# A nanobody against Caballeronia fortuita dihydroneopterin aldolase

The starting design is a nanobody that sits across a largely helical face of dihydroneopterin aldolase, a folate biosynthesis enzyme. All structures and outcomes here come from model predictions, not experiments.

Target sequence: MDIVYIEGLTGETVVGIDKSELHDPQTVRMSLAIGVATLRACATDRIEDTINYAAVREAIHVLLASHGVQLLEALAERIAQMVIADFGAQWVRVVLAKPAKFDDVDAVGVVIERRRRGANRDLGWIGRGYVVG

Starting nanobody: QVQLQESGGGLVQAGGSLRLSCAASGNISSILGVGWYRQAPGKEREFVAGINSRNTLYADSVKGRFTISRDNAKNTVYLQMNSLKPEDTAVYYCAAYDDPTARVYWGQGTQVTVSS

This is the structural model for those sequences.
């Protein structure tokens, strides 16, 4: 399995359940590892034969501006499922963090890993039909 | 499938205003929000403004000048652009995220040109 990665991507989004977070944008930081069976671009030197990380970056910004979730876990899930569905990833790891509101903590975050299962139930609403692993 | 169509672009003098529309059609009941993006020649496509059921977001470069809104009855999102500057010249795209399919959809773009 070959991996394309994006490290330290930042964007603004409204996320969190605390009253101070409900309507105020926060800067989130994320890193993605995106697994494919074999990167054909290693042989062909063609952009269509790899994961287009510029396009992944653009799609993430769409999701950050348009998601309807409150938890970092749910947001990370949607990022993972989008990378699988739109970019053909076989596996993805998402590291997603936001600033902590505690003076002694820099950030809080989640790490999730997801695999393509090849069934439509992997594309559904969170809590239905997805595969952990 | 979701289809997005931008309209309302054109040529305008600096200091002027335009209103862009993004009309959504197809299987749109699960679209959570819509964003506006722009691409000037030779530059990366950048975020402008976004709206979902709870919130609006704006890029710093447009705060106070642009307003995003939506009309759910018409399945249309608007971008009201005031106090336009030559640096706002770009192709403007709308994009949406469809939660059940985990897919991002882009419109075809509409040209905005701000002359000095």
């Amino acid at each position: 399995m070959d991996i394309v990665y994006i490290e330290g991507l930042t964007g603004e989004t409204v996320v969190g359940i605390d009253k101070s977070e409900l309507h105020d944008p926060q800067t989130v930081r994320m890193s993605l590892a995106i697994g494919v069976a074999t990167l054909r671009a290693c042989a062909t030197d063609r952009i269509e034969d790899t994961i287009n990380y510029a396009a992944v970056r653009e799609a993430i910004h769409v999701l950050l501006a348009s998601h309807g979730v409150q938890l970092l876990e749910a947001l990370a899930e949607r990022i993972a499922q989008m990378v699988i569905a739109d970019f053909g990833a076989q596996w993805v790891r998402v590291v997603l963090a936001k600033p902590a509101k505690f003076d002694d903590v820099d950030a809080v975050g989640v790490v999730i890993e997801r695999r393509r299962r090849g069934a439509n139930r992997d594309l559904g609403w969170i809590g239905r039909g997805y595969v952990v692993g | 499938q979701v289809q997005l169509q931008e309209s309302g672009g054109g040529l305008v003098q600096a200091g002027g205003s335009l209103r862009l529309s993004c009309a959504a059609s197809g299987n749109i009941s699960s679209i959570l929000g819509v964003g506006w993006y722009r691409q000037a020649p030779g530059k990366e496509r950048e975020f402008v403004a976004g709206i979902n059921s709870r919130n609006t977001l704006y890029a710093d470069s447009v705060k106070g000048r642009f307003t995003i809104s939506r009309d759910n009855a018409k399945n249309t999102v608007y971008l009201q652009m005031n106090s336009l500057k030559p640096e706002d010249t770009a192709v403007y795209y709308c994009a949406a995220y469809d939660d059940p399919t985990a897919r991002v959809y882009w419109g075809q773009g509409t040209q905005v040109t701000v002359s000095s």

Numbering is sequential along each chain, with no antibody scheme. The binder's framework residues Y37, R45, F47 and W106 rest on the target helix running through E58, V62 and A65. CDR1 and CDR2 meet that helix's end and the loop from H67 to Q70, with CDR2 also reaching target V14, H23 and P25. CDR3 extends to a second helix bearing R78 and D86.

Each mutant is compared with the baseline, the best design so far. All replacements are in the binder.

## 1. Positions 32 and 99

What is the expected binding outcome of L32->M with D99->G? Probably unchanged binding, so the baseline stays.

In CDR1, methionine keeps leucine's contact with target H67 and adds G68. In CDR3, glycine gives up the salt bridge to target R78, while framework E44 finds one with target R57. Gains and losses may cancel.

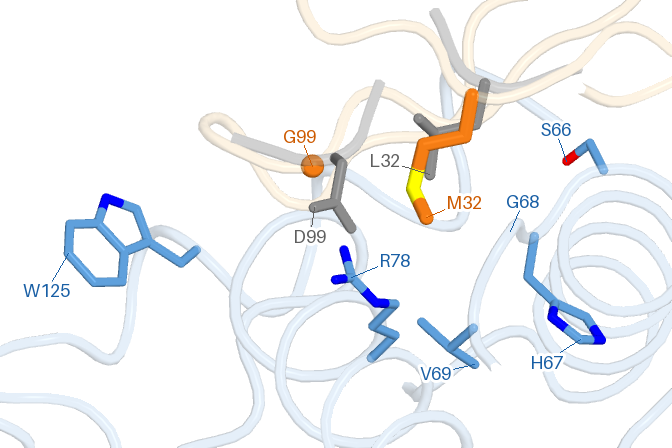
L32->M and D99->G near target H67, G68 and R78, with old side chains gray, new ones orange and target residues blue. Only one of the repeated predictions is pictured each time, with dashes for its possible hydrogen bonds; some don't hold up in repeat predictions, and the text doesn't count them.

## 2. Positions 52, 97 and 103

Do N52->D, Y97->F and R103->L together make binding tighter, looser or the same? Much looser, by prediction, and the mutant is dropped.

No reliable placement emerges. In the baseline, N52 hydrogen-bonds to the target's H67 backbone, Y97 lies against target L63 and R78, and R103 pairs with target D86. Adding a negative charge, removing a hydroxyl or breaking that pair could each contribute.

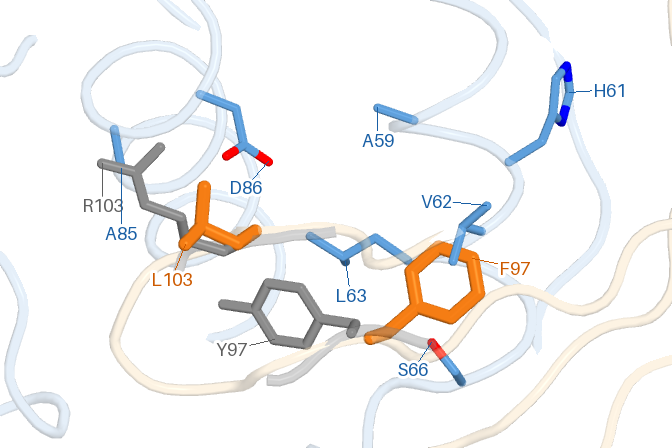
Y97->F and R103->L, overlaid on the earlier pose, near target L63, A85 and D86.

## 3. Positions 32, 99 and 100

Is combining L32->N, D99->V and P100->Y a good idea for binding? Yes, predicted affinity rises, and this becomes the baseline.

Residue 32 shifts from target H67 to G68, V99 only grazes target R78, and position 100 has no lasting contact before or after. Binder Y97 gains target M82, and N52 moves its backbone partner from target H67 to A65. These contacts do not clearly explain the gain or single out one replacement.

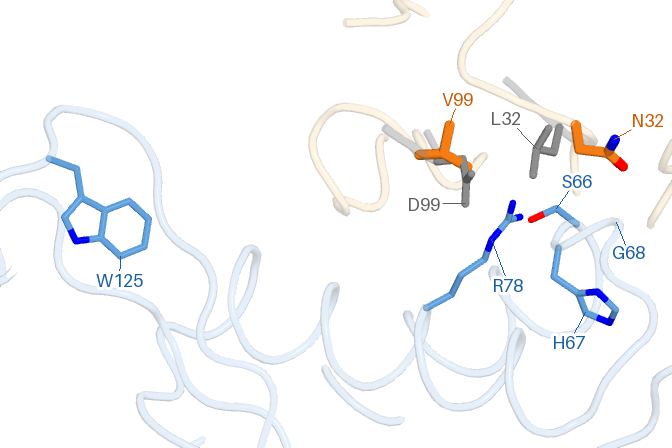
L32->N and D99->V near target H67, G68 and R78.

## 4. Position 53

Does binding survive S53->A intact? Yes, it is predicted to hold level, and the baseline keeps serine.

This CDR2 serine only brushes target G68, and alanine makes no persistent contact. Neighbouring hydrogen bonds rearrange, but the hydroxyl itself appears to contribute little.

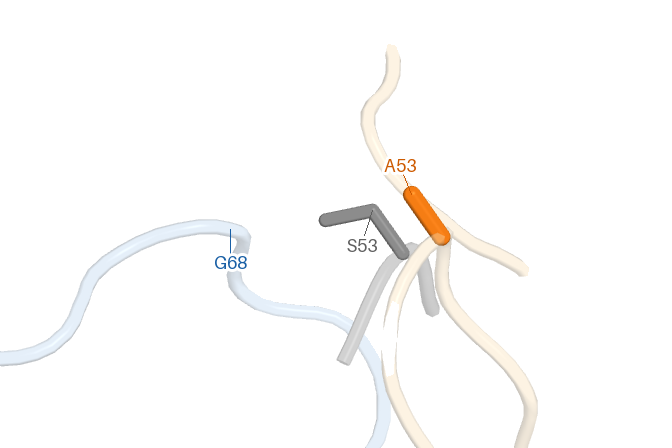
S53->A beside target G68.

## 5. Positions 32 and 99

How would you describe the impact of N32->T with V99->D on binding? Positive, according to the prediction, and both enter the baseline.

Where asparagine rested on target G68, threonine touches H67 too and hydrogen-bonds to the S66 backbone. D99 restores the salt bridge with target R78. Binder G33, N52 and N55 gain hydrogen bonds to target S66, H67 and H23, respectively. A short hydroxyl side chain plausibly suits the exposed backbone at a helix end, though either replacement could drive the gain.

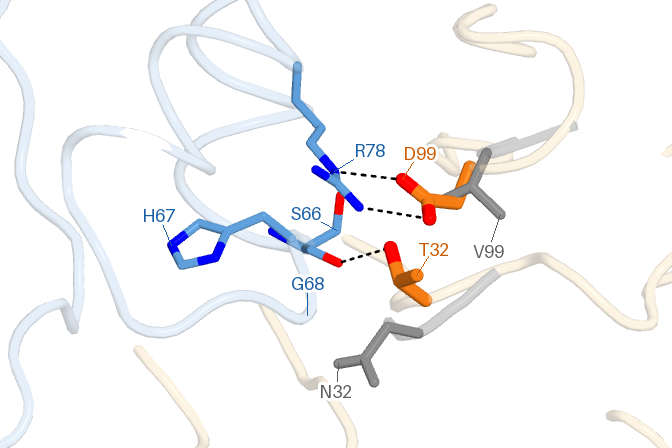
N32->T and V99->D near target S66, H67, G68 and R78.

## 6. Position 104

How does V104->P alter the way the binder recognises the target? Modelled recognition worsens sharply, so valine stays.

This CDR3 valine nestles against target A59 and V62 while its backbone hydrogen-bonds to D86. Proline keeps the nonpolar contacts and adds target M82, but loses the bond. Its missing backbone NH and rigid ring are likely causes.

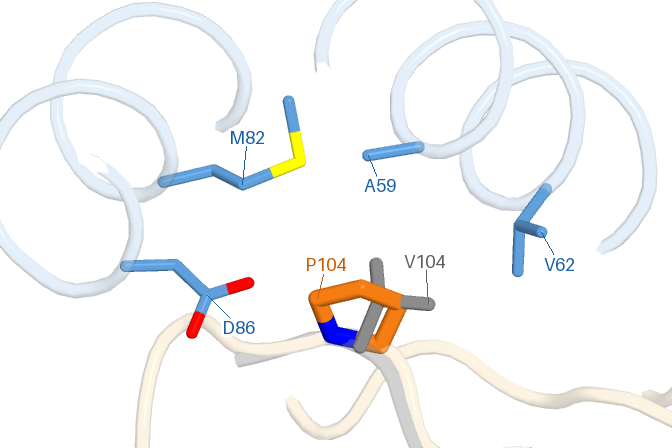
V104->P among target A59, V62, M82 and D86.

## 7. Position 97

What is the expected binding outcome of Y97->L? Probably much diminished binding, and the baseline stands.

Tyrosine in CDR3 spans the two target helices, touching L63 and R78. Leucine keeps L63 but trades R78 for H67, and binder T32 loses its packing against target H67 and G68. A long, flat ring seems to fill this space better than a branched side chain.

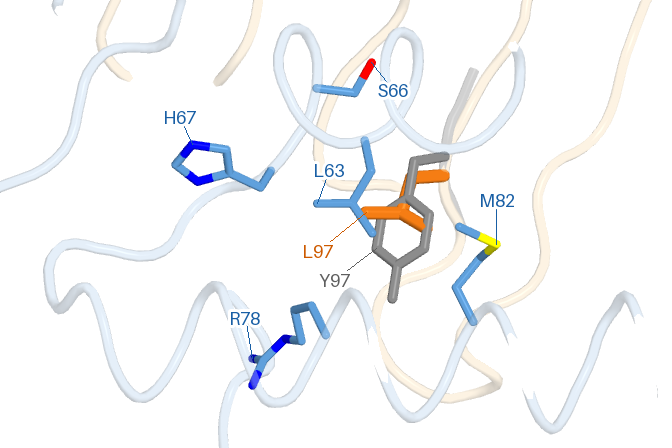
Y97->L near target L63, H67 and R78.

## 8. Positions 33 and 102

Is binding tighter, looser or the same with G33->W and A102->L? The prediction is far looser, and neither is kept.

The mutant has no dependable docked position. Baseline G33 forms a backbone-to-backbone hydrogen bond with target S66, and A102 touches target Q81. So close an approach may leave no room for tryptophan, although leucine's part cannot be separated out.

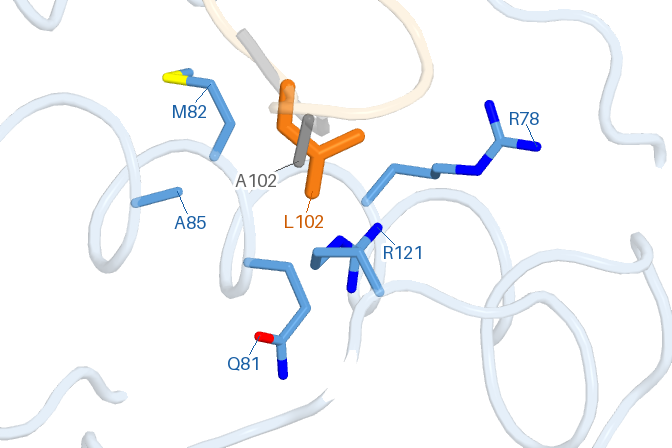
A102->L near target R78, Q81, M82 and A85.

## 9. Position 34

Is V34->M a good idea for binding? It is, with higher predicted affinity, and methionine joins the baseline.

Both side chains at this CDR1 position make only glancing contact with target S66. Binder W106 gains contact with target E58, while T32 loses target H67. The contacts offer no clear explanation; an indirect effect on the nanobody's own packing is possible.

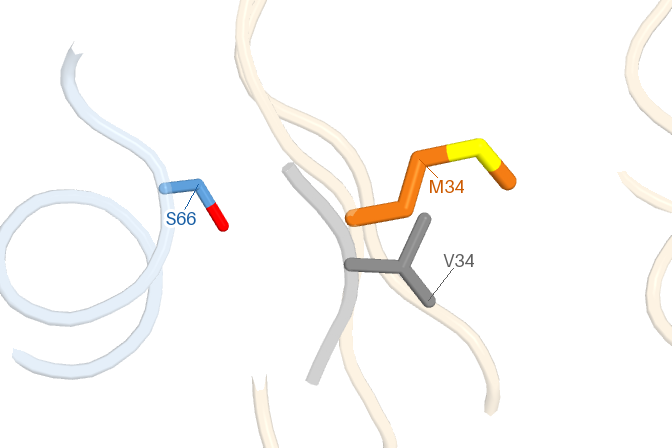
V34->M beside target S66.

## 10. Positions 57 and 100

Does binding survive L57->M with Y100->R? Yes, it is predicted to stay about level, leaving the baseline in place.

In CDR2, leucine lies against target P25 and A65, whereas methionine reaches the strand residues E12 and T13. One patch of contact may substitute for the other. Position 100 stays unengaged despite its new charge.

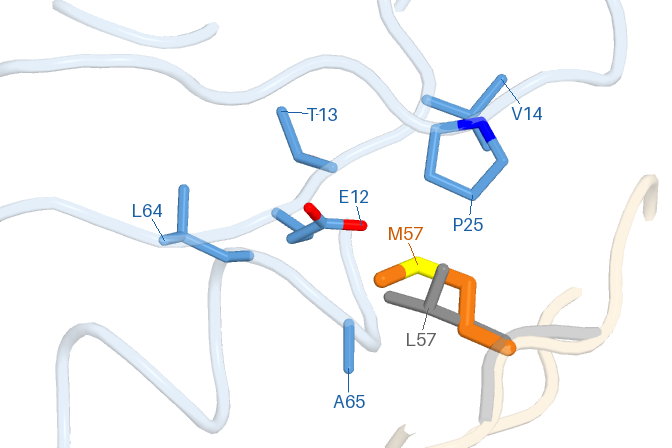
L57->M near target E12, T13, P25 and A65.

## 11. Positions 33, 54 and 102

What impact do G33->A, R54->K and A102->G have on binding? A strongly negative one, by prediction, so none carries forward.

The complex cannot be modelled with confidence. Baseline R54 hydrogen-bonds to the backbone of target G68 and V69 and rests on Q70, an arrangement lysine may not reproduce. G102 removes the methyl that met target Q81, and A33 adds one beside target S66. Both mutants that replace G33 lose their pose, which casts suspicion on that position without isolating it.

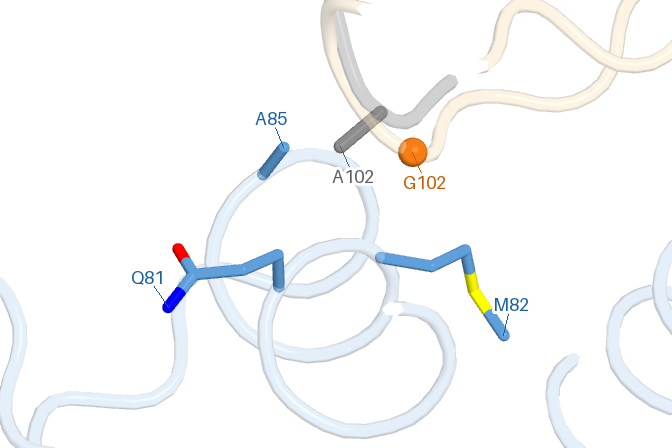
A102->G, overlaid on the earlier pose, near target Q81, M82 and A85.

## 12. Positions 55 and 57

How do N55->T and L57->H alter recognition of the target? Predicted recognition worsens, and the baseline is retained.

N55 in CDR2 touches target V14 and hydrogen-bonds to H23 and the L22 backbone; threonine keeps only V14. Histidine preserves leucine's contacts with target P25 and A65, and binder R54 loses its bond to target G68. The missing hydrogen bonds may be responsible, as may a polar ring on a nonpolar patch.

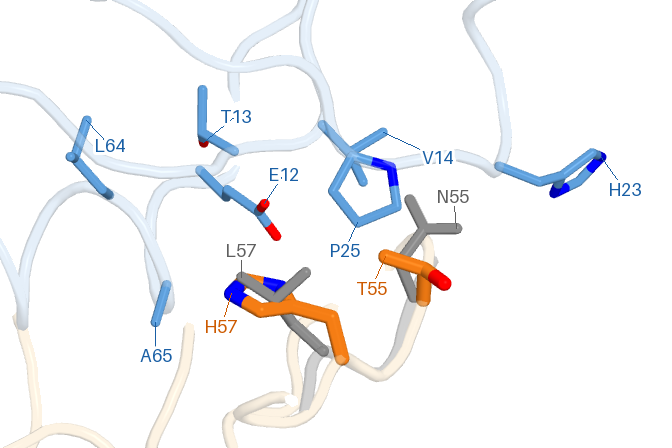
N55->T and L57->H near target V14, H23, P25 and A65.

## 13. Positions 99, 100 and 102

What is the expected outcome of D99->E, Y100->D and A102->Y? Probably unchanged binding, so the baseline holds.

Glutamate maintains the salt bridge with target R78, and position 100 still has no stable partner. Y102 keeps target Q81 and adds R78. Position 102 apparently has room for bulk, which points further toward G33->W as the trouble in mutant 8.

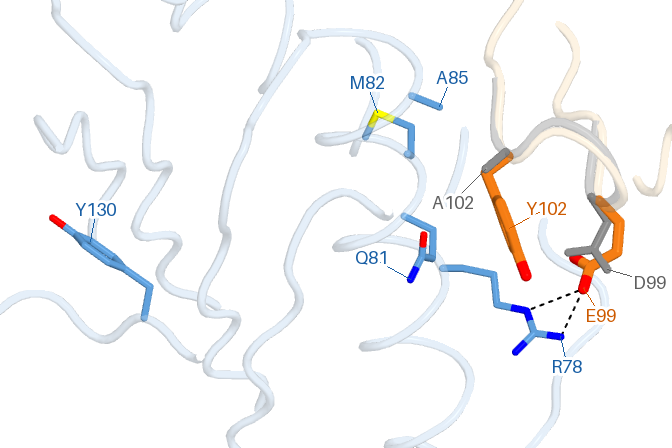
D99->E and A102->Y near target R78, Q81 and M82.

## 14. Positions 55 and 99

Do N55->M and D99->W give tighter, looser or similar binding? Far looser in the prediction, and both are discarded.

Methionine touches target V14 and A65 but forfeits asparagine's hydrogen bonds to L22 and H23. Tryptophan leans on target R78 in place of the salt bridge. Earlier mutants tolerate losing that bridge, so the missing amide at 55 or the bulk at 99 is a likelier cause.

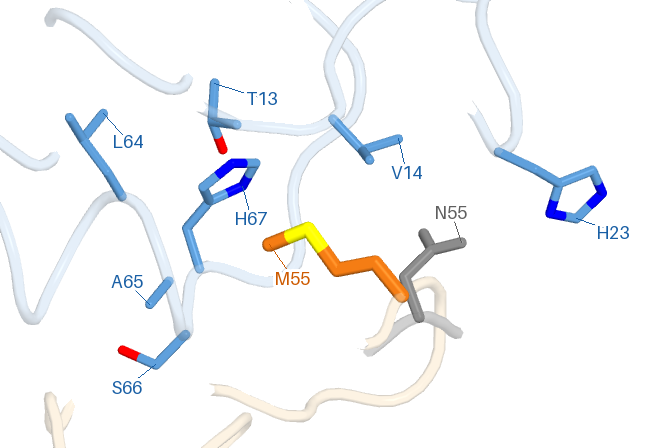
N55->M near target V14, H23 and A65.

## 15. Position 100

Is Y100->F a good idea for binding? It makes little difference to predicted affinity, and tyrosine stays.

Neither ring holds a contact with the target, so the hydroxyl seems dispensable. This fits the level outcomes of the mutants carrying arginine or aspartate here.

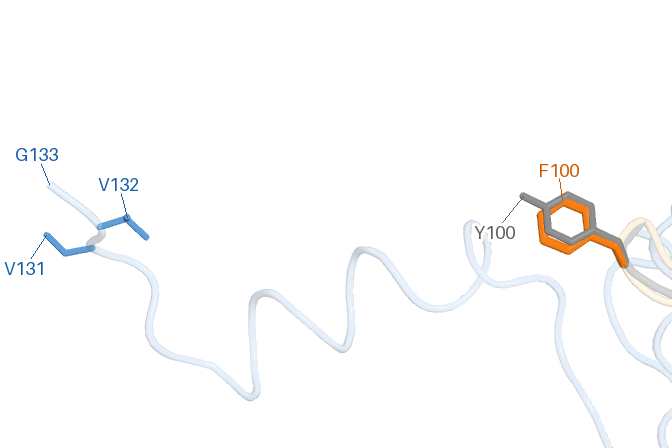
Y100->F with target V131, V132 and G133.

## What this target wants from a binder

The best design overall is mutant 9, which differs from the start by L32->T, V34->M and P100->Y. It is predicted to bind far better than the starting nanobody, with a confidently modelled interface.

Final nanobody: QVQLQESGGGLVQAGGSLRLSCAASGNISSITGMGWYRQAPGKEREFVAGINSRNTLYADSVKGRFTISRDNAKNTVYLQMNSLKPEDTAVYYCAAYDDYTARVYWGQGTQVTVSS

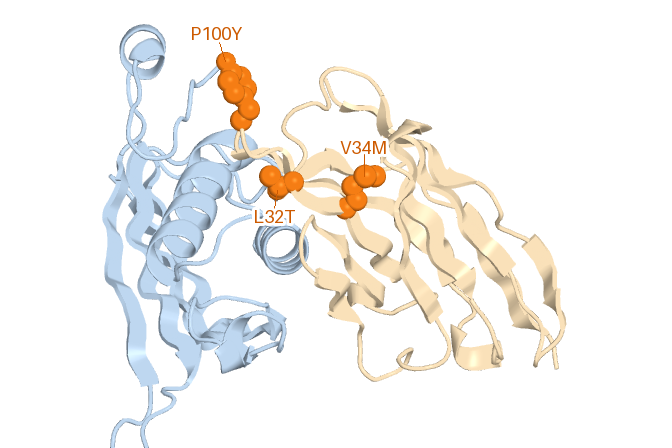
The final complex, with the target pale blue, the binder pale orange and side chains that differ from the start as orange spheres.

In CDR3, the predictions favor tyrosine at 97 against target L63 and R78, and valine at 104, covering target A59 and V62 with a backbone free to bond to D86. Replacing these with leucine and proline, respectively, is costly even without other changes. R103 pairs with target D86, and an acid at 99 suits target R78 without being essential.

In CDR1 and CDR2, they favor hydrogen bonds to the target backbone from S66 to V69, supplied by T32, G33, N52 and R54, plus the N55 amide facing target L22 and H23. Bulk at 33 and loss of that amide are best avoided, although this evidence comes from combined replacements. Methionine is preferred to valine at 34, for reasons the contacts leave open.

Framework Y37, R45, F47 and W106 hold the target helix from E58 to A65 and are never varied. Positions 53 and 100 appear permissive, 57 accepts leucine or methionine, and 102 can accommodate an aromatic ring.